# Mutating a nanobody against a thermostable hemolysin

The target is a thermostable hemolysin from Hyphomicrobiales: MRVTIIPRNDDLRLRAEKLIAEVYARHYAARITTFPDTLVSRIGADNAIDCAAGLRFAADGFFSEVYLDAPVDVLLSALRRHPVRRGKIFEVTSLASRAPQLVGSFLRKIIACGEAAGFEWAVFTATAPLKALLERLNLPLAPLADADRSRVANPEAWGSYYTLAPRVYAVHRDGIGACMGRQARASAHG

The starting nanobody, numbered sequentially along its chain: QVQLQESGGGLVQAGGSLRLSCAASGSISSIIYSGWYRQAPGKQRELLASITSSGRTYYADSVKDRFTISRDNAKNTVYLQINSLKPEDTAVYYCNSLIVLRDLDLEGYWGQGTQVTVSS

The two are predicted to dock like this:
Amino acid sequence: MRVTIIPRNDDLRLRAEKLIAEVYARHYAARITTFPDTLVSRIGADNAIDCAAGLRFAADGFFSEVYLDAPVDVLLSALRRHPVRRGKIFEVTSLASRAPQLVGSFLRKIIACGEAAGFEWAVFTATAPLKALLERLNLPLAPLADADRSRVANPEAWGSYYTLAPRVYAVHRDGIGACMGRQARASAHG
Amino acid sequence: QVQLQESGGGLVQAGGSLRLSCAASGSISSIIYSGWYRQAPGKQRELLASITSSGRTYYADSVKDRFTISRDNAKNTVYLQINSLKPEDTAVYYCNSLIVLRDLDLEGYWGQGTQVTVSS
Repeated sequence: MRVTIIPRNDDLRLRAEKLIAEVYARHYAARITTFPDTLVSRIGADNAIDCAAGLRFAADGFFSEVYLDAPVDVLLSALRRHPVRRGKIFEVTSLASRAPQLVGSFLRKIIACGEAAGFEWAVFTATAPLKALLERLNLPLAPLADADRSRVANPEAWGSYYTLAPRVYAVHRDGIGACMGRQARASAHG
Repeated sequence: QVQLQESGGGLVQAGGSLRLSCAASGSISSIIYSGWYRQAPGKQRELLASITSSGRTYYADSVKDRFTISRDNAKNTVYLQINSLKPEDTAVYYCNSLIVLRDLDLEGYWGQGTQVTVSS
């Protein structure tokens, strides 16, 4: 699976933004016009973009924290009863796919790459249909909060998104198979 | 295959400065995220600073006013300027990165570390 970053190639960036906007328009009647600084894509057959998502790091701030009553690292520290450092969390946002069956493998690849680079947690907001899909694929989701539409500045831009009961979830690195990250760690030491 | 190589460590007097470098080599398309960590004997590895491809930075409170992270995209190198060094800054310093390879695969990497020793 090819997963690429799109701040340095204007054509790929625009195509990834278009996929995200089209998927959100089709599914939610949403008008998504702003995107994270960092986008990742799955490049499929015929070099089409099959999946796209935004990545946010501690330096960017985490969008999903708008729904939380405390910083995400504080909530995760309480859940695990030991410190979770903010710099070891990253967020996946704006997740979009042309086909539902690709979502799980795309998200697993992103989280595995994060684990290989020292991240311990991925955080994202998922609608109930997406959550159900990820559970069928055995991704172990820890719920953190409901994603209440009253918490965002312009909820009308999201169309019907909030009618699908979105929640903020976290996934720990140990919930993803370790084999996806082994080659990258060996390369870093080789 | 990609390697990260730290350099710039060594022995320095308290109050001194060092500039650590993390050079990435291999078939690289871009570096999207880099971090600097340290690990003192008997302690957990601690994130000190990070930088994104757009240049946004994050600093741990413990080093916020003394350390500066920067990057040189043309050299695929990330730097950590460490100033006003104290004996408690003695540690092995590691870099890591999320890297897009030329085949467009995304991978995470760590360097081998560079020793920083601060004498009083």

All structures and binding changes here are computed predictions, not experimental observations.

## L104->G

Q: True or false: L104->G in CDR3 costs the binder some predicted binding.

A: False; it is predicted to gain binding and becomes the working design. L104 rests against target T4 and forms a backbone hydrogen bond with target V3. Glycine gives up the side chain but bonds to the backbones of both. Its flexibility may help this version of the loop line up with the target strand.

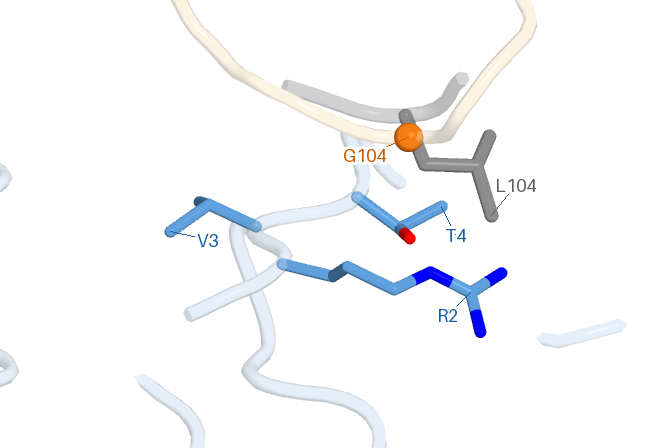
L104->G near target R2, V3 and T4, with the old side chain in gray, the new in orange and target residues in blue. The close-ups each come from a single predicted structure, whose polar contacts are dashed; a bond that most other predictions lack is treated as absent in the text.

## S30->R

Q: Is the nanobody a worse binder than the working design after S30->R in CDR1?

A: Yes, it is predicted to bind worse, so serine stays. S30 only grazes target I5, while the longer arginine lies against target P7. That new contact does not explain the loss.

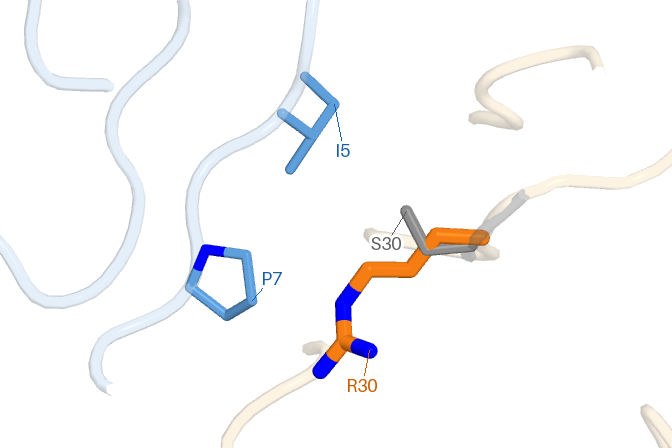
S30->R beside target I5 and P7.

## Y33->H

Q: Does binding get worse or better with Y33->H in CDR1?

A: Better, the prediction says, and H33 joins the working design. Both rings sit against target F57 and F119. Elsewhere, binder Y37 gains a hydrogen bond to the backbone of target G118, while binder Y58 and W110 lose their packing against target A59 and A117, respectively. The smaller ring may let the nanobody settle differently while keeping its aromatic contacts.

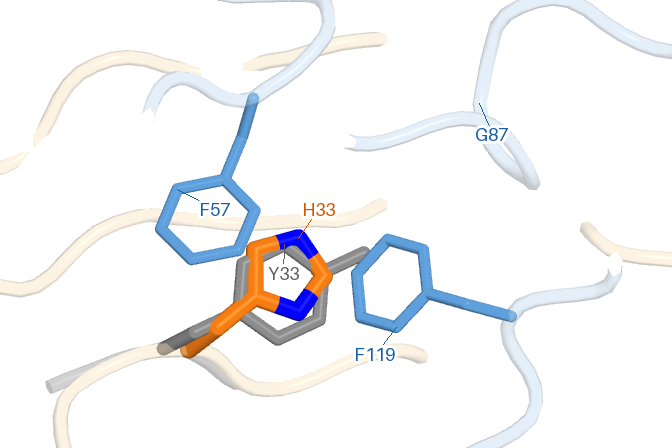
Y33->H among target F57, G87 and F119.

## G108->K

Q: In what direction, if any, does G108->K in CDR3 move binding?

A: Sharply downward in the prediction, so glycine stays. G108 lightly brushes target C113, A116 and A117, on a helix. The variant cannot be placed reliably on the target, so its contacts are unknown, but there may be no room here for a long, charged side chain.

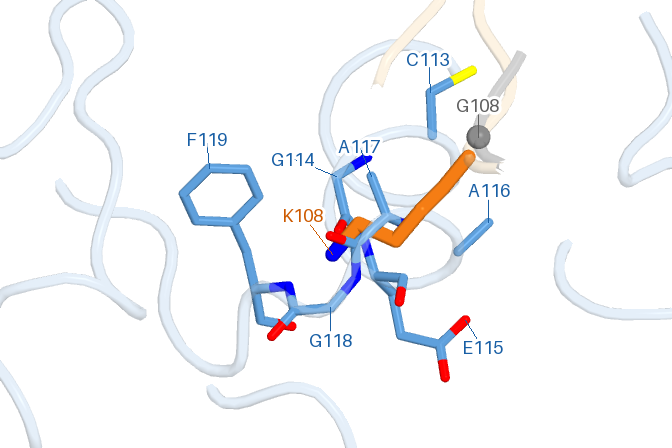
G108->K laid onto the earlier design's pose, with target residues C113 through F119.

## V100->N

Q: True or false: V100->N in CDR3 weakens binding.

A: False; predicted binding is retained, and with no gain the working design keeps valine. V100 packs against target I5, whereas asparagine hydrogen-bonds to target T4 and the backbone of I5. A backbone bond with target V3 also passes from binder G104 to L106. Trading nonpolar contact for polar bonds seems to come out even.

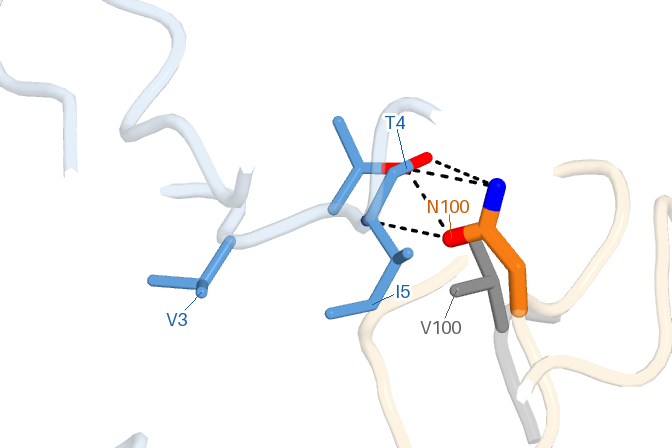
V100->N alongside target V3, T4 and I5.

## I32->N

Q: Does I32->N in CDR1 make a worse binder than the working design?

A: No, it is predicted to bind better, and N32 is carried forward. Both side chains lean on target I5, and the contact changes appear in CDR3. Binder D103 and G104 gain hydrogen bonds from their backbones to target R2 and T4, respectively, and binder D105 settles against R2. Meanwhile binder V100 leaves target I5, and target V3 loses its backbone bond with binder G104 and its packing with binder L106. The benefit may therefore be indirect, coming from a repositioned loop.

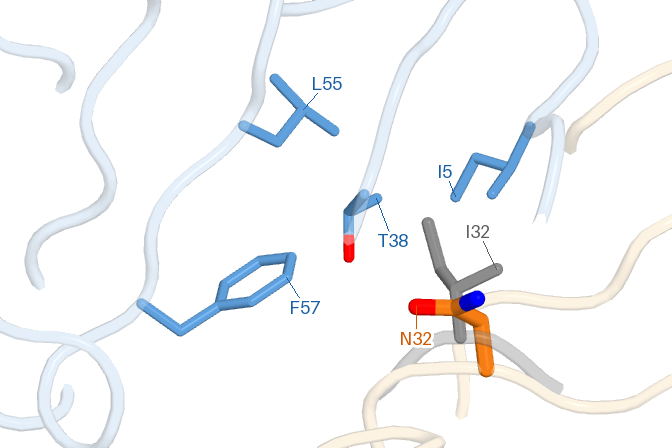
I32->N near target I5, T38, L55 and F57.

## D103->Q

Q: Can you tell whether binding gets worse or better with D103->Q in CDR3?

A: Most likely neither, going by the prediction, and D103 stays. Its backbone hydrogen-bonds to target R2, which glutamine only skims. The salt bridge from binder D105 to target K109 also disappears, suggesting that neither link is essential.

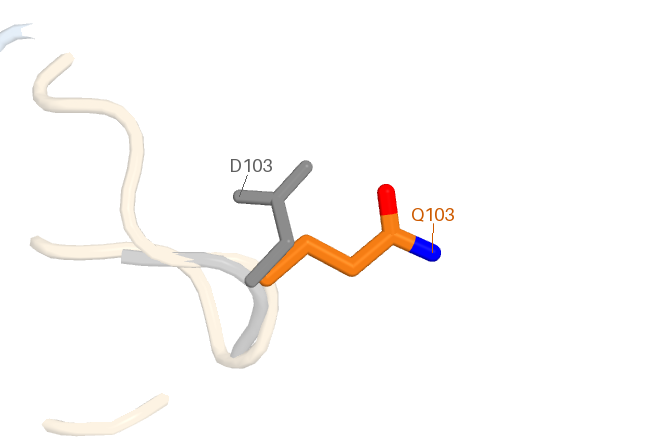
D103->Q, with no target residue close enough to be drawn.

## D105->Q

Q: Which way, if any, does D105->Q in CDR3 move binding?

A: Neither way; predicted binding stays put, and so does D105. Glutamine keeps the contact with target R2 and the hydrogen bond to the backbone of target V3. Being neutral, it loses the salt bridge to target K109, and binder L106 loses its backbone bond to that lysine too. Binder E107 still pairs with the lysine, which may cushion the change.

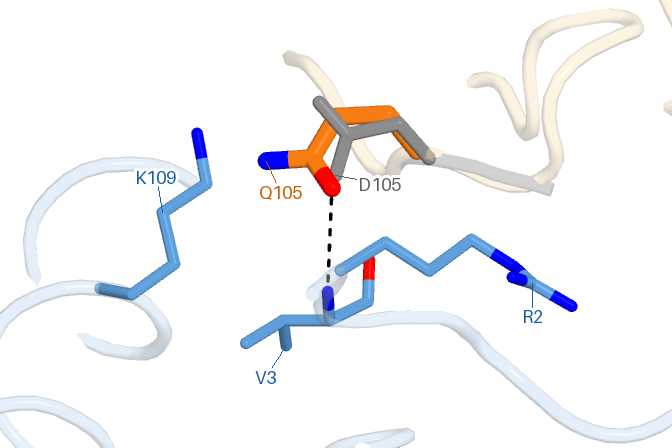
D105->Q with target R2, V3 and K109.

## N96->F

Q: True or false: N96->F, at the base of CDR3, costs some binding.

A: True, predicted binding is lost, and N96 stays. Asparagine both touches target A117 and hydrogen-bonds to its backbone, while phenylalanine can only pack there. Among other shifts, binder T52 leaves target F57 and binder Y58 loses its bond to target G87. New packing elsewhere apparently fails to make up for a bulky ring replacing a small hydrogen-bonding group.

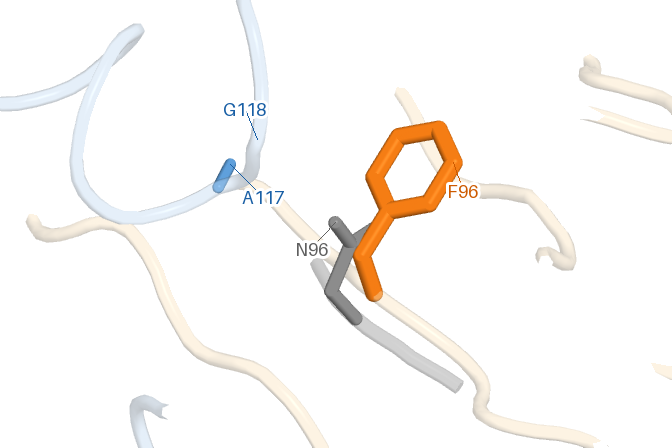
N96->F next to target A117 and G118.

## Y58->F

Q: Is the binder worse than the working design after Y58->F in CDR2?

A: No, it is expected to bind about the same, and tyrosine is kept. Both rings lie against target A58, R86 and G87. Without the hydroxyl, the hydrogen bond to the G87 backbone goes, while contact with target A59 appears. The ring seems to matter more than its hydroxyl.

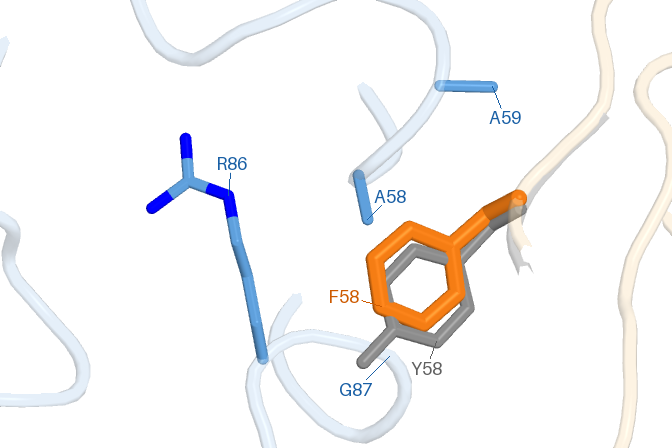
Y58->F against target A58, A59, R86 and G87.

## D103->N

Q: Is binding worse or better with D103->N in CDR3?

A: Most likely neither; the prediction is about level, so aspartate remains. Asparagine preserves the backbone hydrogen bond to target R2, which needs no side-chain charge. Binder D105 loses its contacts with target R2, V3 and K109, hinting that they contribute little.

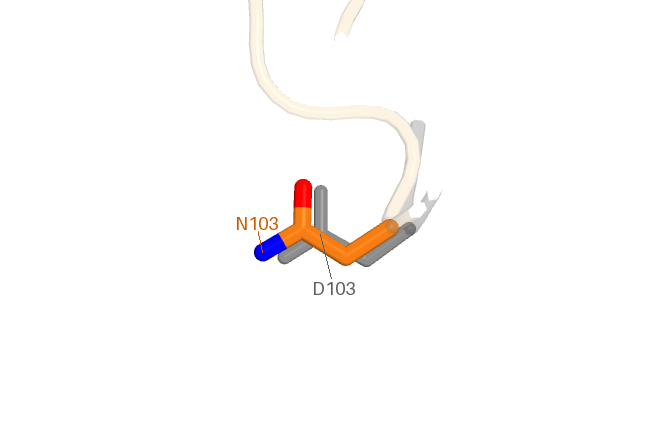
D103->N, with no target residue near enough to show.

## D105->N

Q: In what direction, if any, does D105->N in CDR3 shift binding?

A: None; computed binding holds steady, and the mutation is set aside. Asparagine still rests on target R2 but loses aspartate's hydrogen bond to target V3 and salt bridge to target K109. Binder D103 also drops its bond to R2. With both amides tolerated, a negative charge here looks optional.

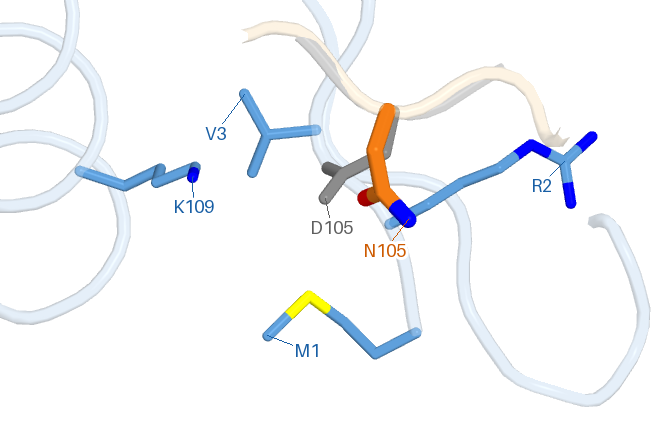
D105->N near target M1, R2, V3 and K109.

## G104->L

Q: True or false: G104->L, restoring the original CDR3 leucine, costs binding.

A: False; predicted binding is retained, and the working design keeps glycine. Either residue bonds through its backbone to target T4, although with leucine binder D105 comes away from target R2. Glycine's earlier advantage seems to depend on context and may have faded since positions 32 and 33 changed.

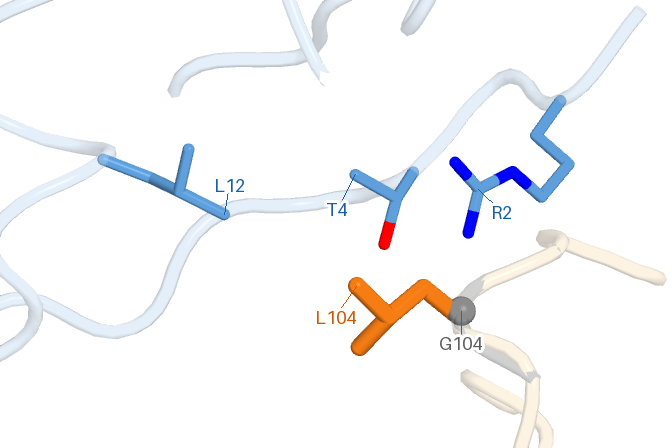
G104->L with target R2, T4 and L12.

## R56->K

Q: Does R56->K in CDR2 leave a worse binder than the working design?

A: No, modelled binding is about the same, and arginine stays. Lysine reproduces its salt bridges to target D37 and D60 and its contact with target A59. Either long, positive side chain appears to suit this acidic patch.

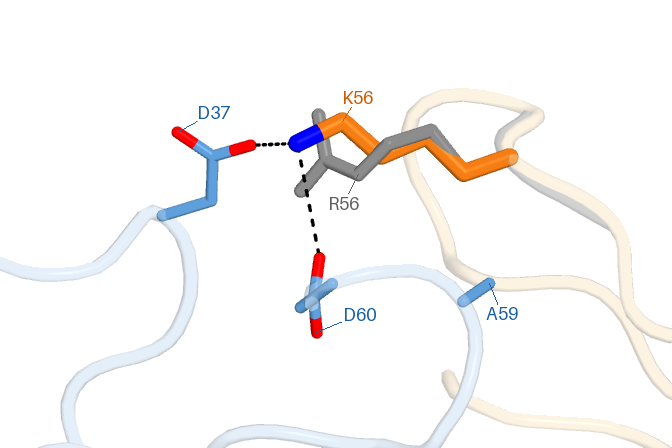
R56->K beside target D37, A59 and D60.

## Y58->W

Q: Can you tell whether Y58->W in CDR2 makes binding worse or better?

A: Most likely neither, by the prediction, so Y58 remains. Like phenylalanine, tryptophan covers target A58, R86 and G87, adds A59 and gives up the hydrogen bond to G87. This surface seems to accept aromatic rings of different sizes.

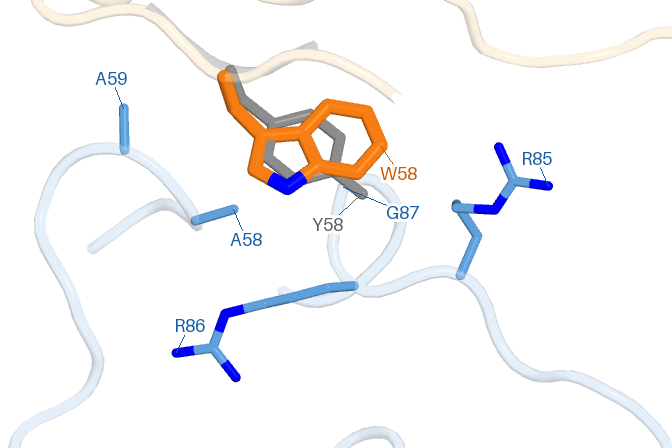
Y58->W against target A58, A59, R85, R86 and G87.

## N96->W

Q: Which way, if any, does N96->W in CDR3 move binding?

A: Steeply downward in the prediction, and N96 is kept. Tryptophan touches target A117 and reaches F119, but loses asparagine's bond to the A117 backbone. Binder W110 loses its hold on target A116 and G118, and binder T52 leaves target F57, though binder Y58 gains target A59. As with phenylalanine, bulk probably displaces neighboring contacts, and the larger ring does more harm.

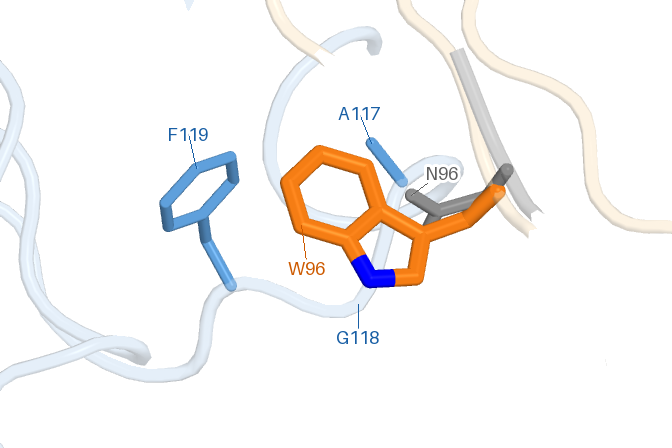
N96->W next to target A117, G118 and F119.

## N32->F

Q: True or false: N32->F in CDR1 costs the nanobody binding.

A: True, a large loss is predicted, and asparagine stays. Phenylalanine keeps the contact with target I5 and adds target T38 and F57, but binder L98 loses its own contact with F57. The ring may crowd a spot better suited to a small, polar residue.

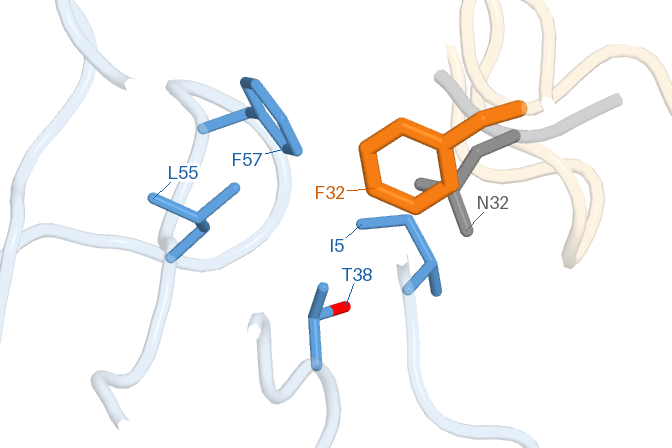
N32->F among target I5, T38, L55 and F57.

## T57->L

Q: Is the nanobody a worse binder than the working design after T57->L in CDR2?

A: No, it is predicted to bind about the same, and T57 is kept. Both residues make only glancing contact with target A59, so this side chain probably matters little. Binder R56 gains packing against target D60 without evident benefit.

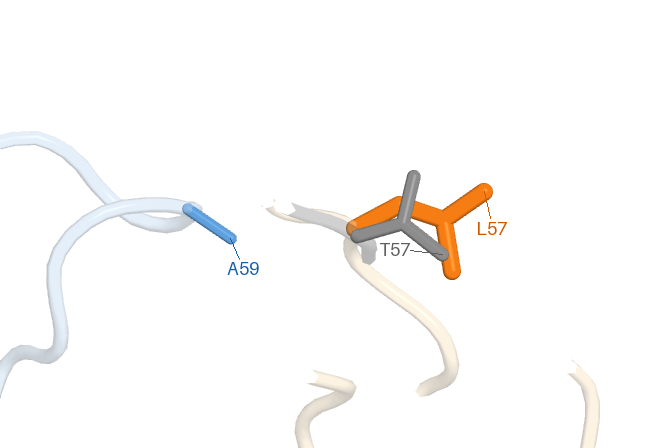
T57->L near target A59.

## The design with I32->N/Y33->H/L104->G

The best design overall carries I32->N/Y33->H/L104->G. It is predicted to bind far better than the starting nanobody, and its interface is modelled with confidence.

Its sequence is: QVQLQESGGGLVQAGGSLRLSCAASGSISSINHSGWYRQAPGKQRELLASITSSGRTYYADSVKDRFTISRDNAKNTVYLQINSLKPEDTAVYYCNSLIVLRDGDLEGYWGQGTQVTVSS

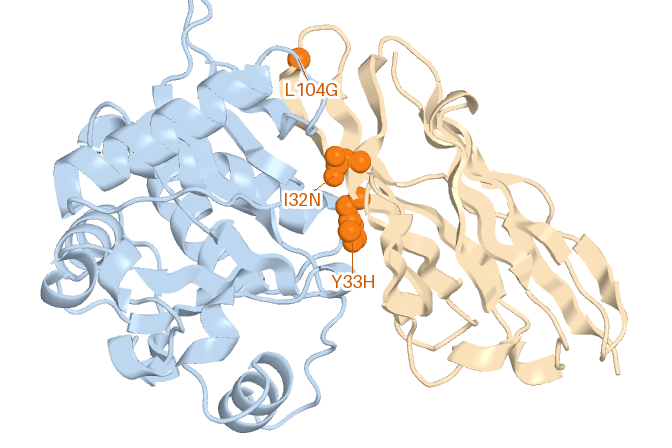
The whole final complex, with the target in pale blue, the binder in pale orange and the side chains that differ from the start as orange spheres.

## What this target wants from a binder

Around target I5, F57 and F119, the predictions favor modestly sized side chains: asparagine at binder position 32 and histidine at 33, with binder L98 also resting on F57. Near target A116 to G118, they favor a small hydrogen-bonding residue at binder position 96 and glycine at 108, while framework residues Y37 and W110 bond to the target backbone.

In CDR2, the modelled interface takes arginine or lysine at 56, facing target D37 and D60, and tyrosine, phenylalanine or tryptophan at 58. CDR3 meets the target's R2 to I5 strand largely through backbone bonds, with binder L106 adding nonpolar contact and binder E107 pairing with target K109. Binder positions 103 and 105 each tolerate a neutral amide, and 104 accepts glycine or leucine in the final design.

The predictions argue against large aromatics at binder positions 32 and 96, lysine at 108 and arginine at 30. They favor side chains that leave neighboring contacts room to form over those that simply touch more of the target.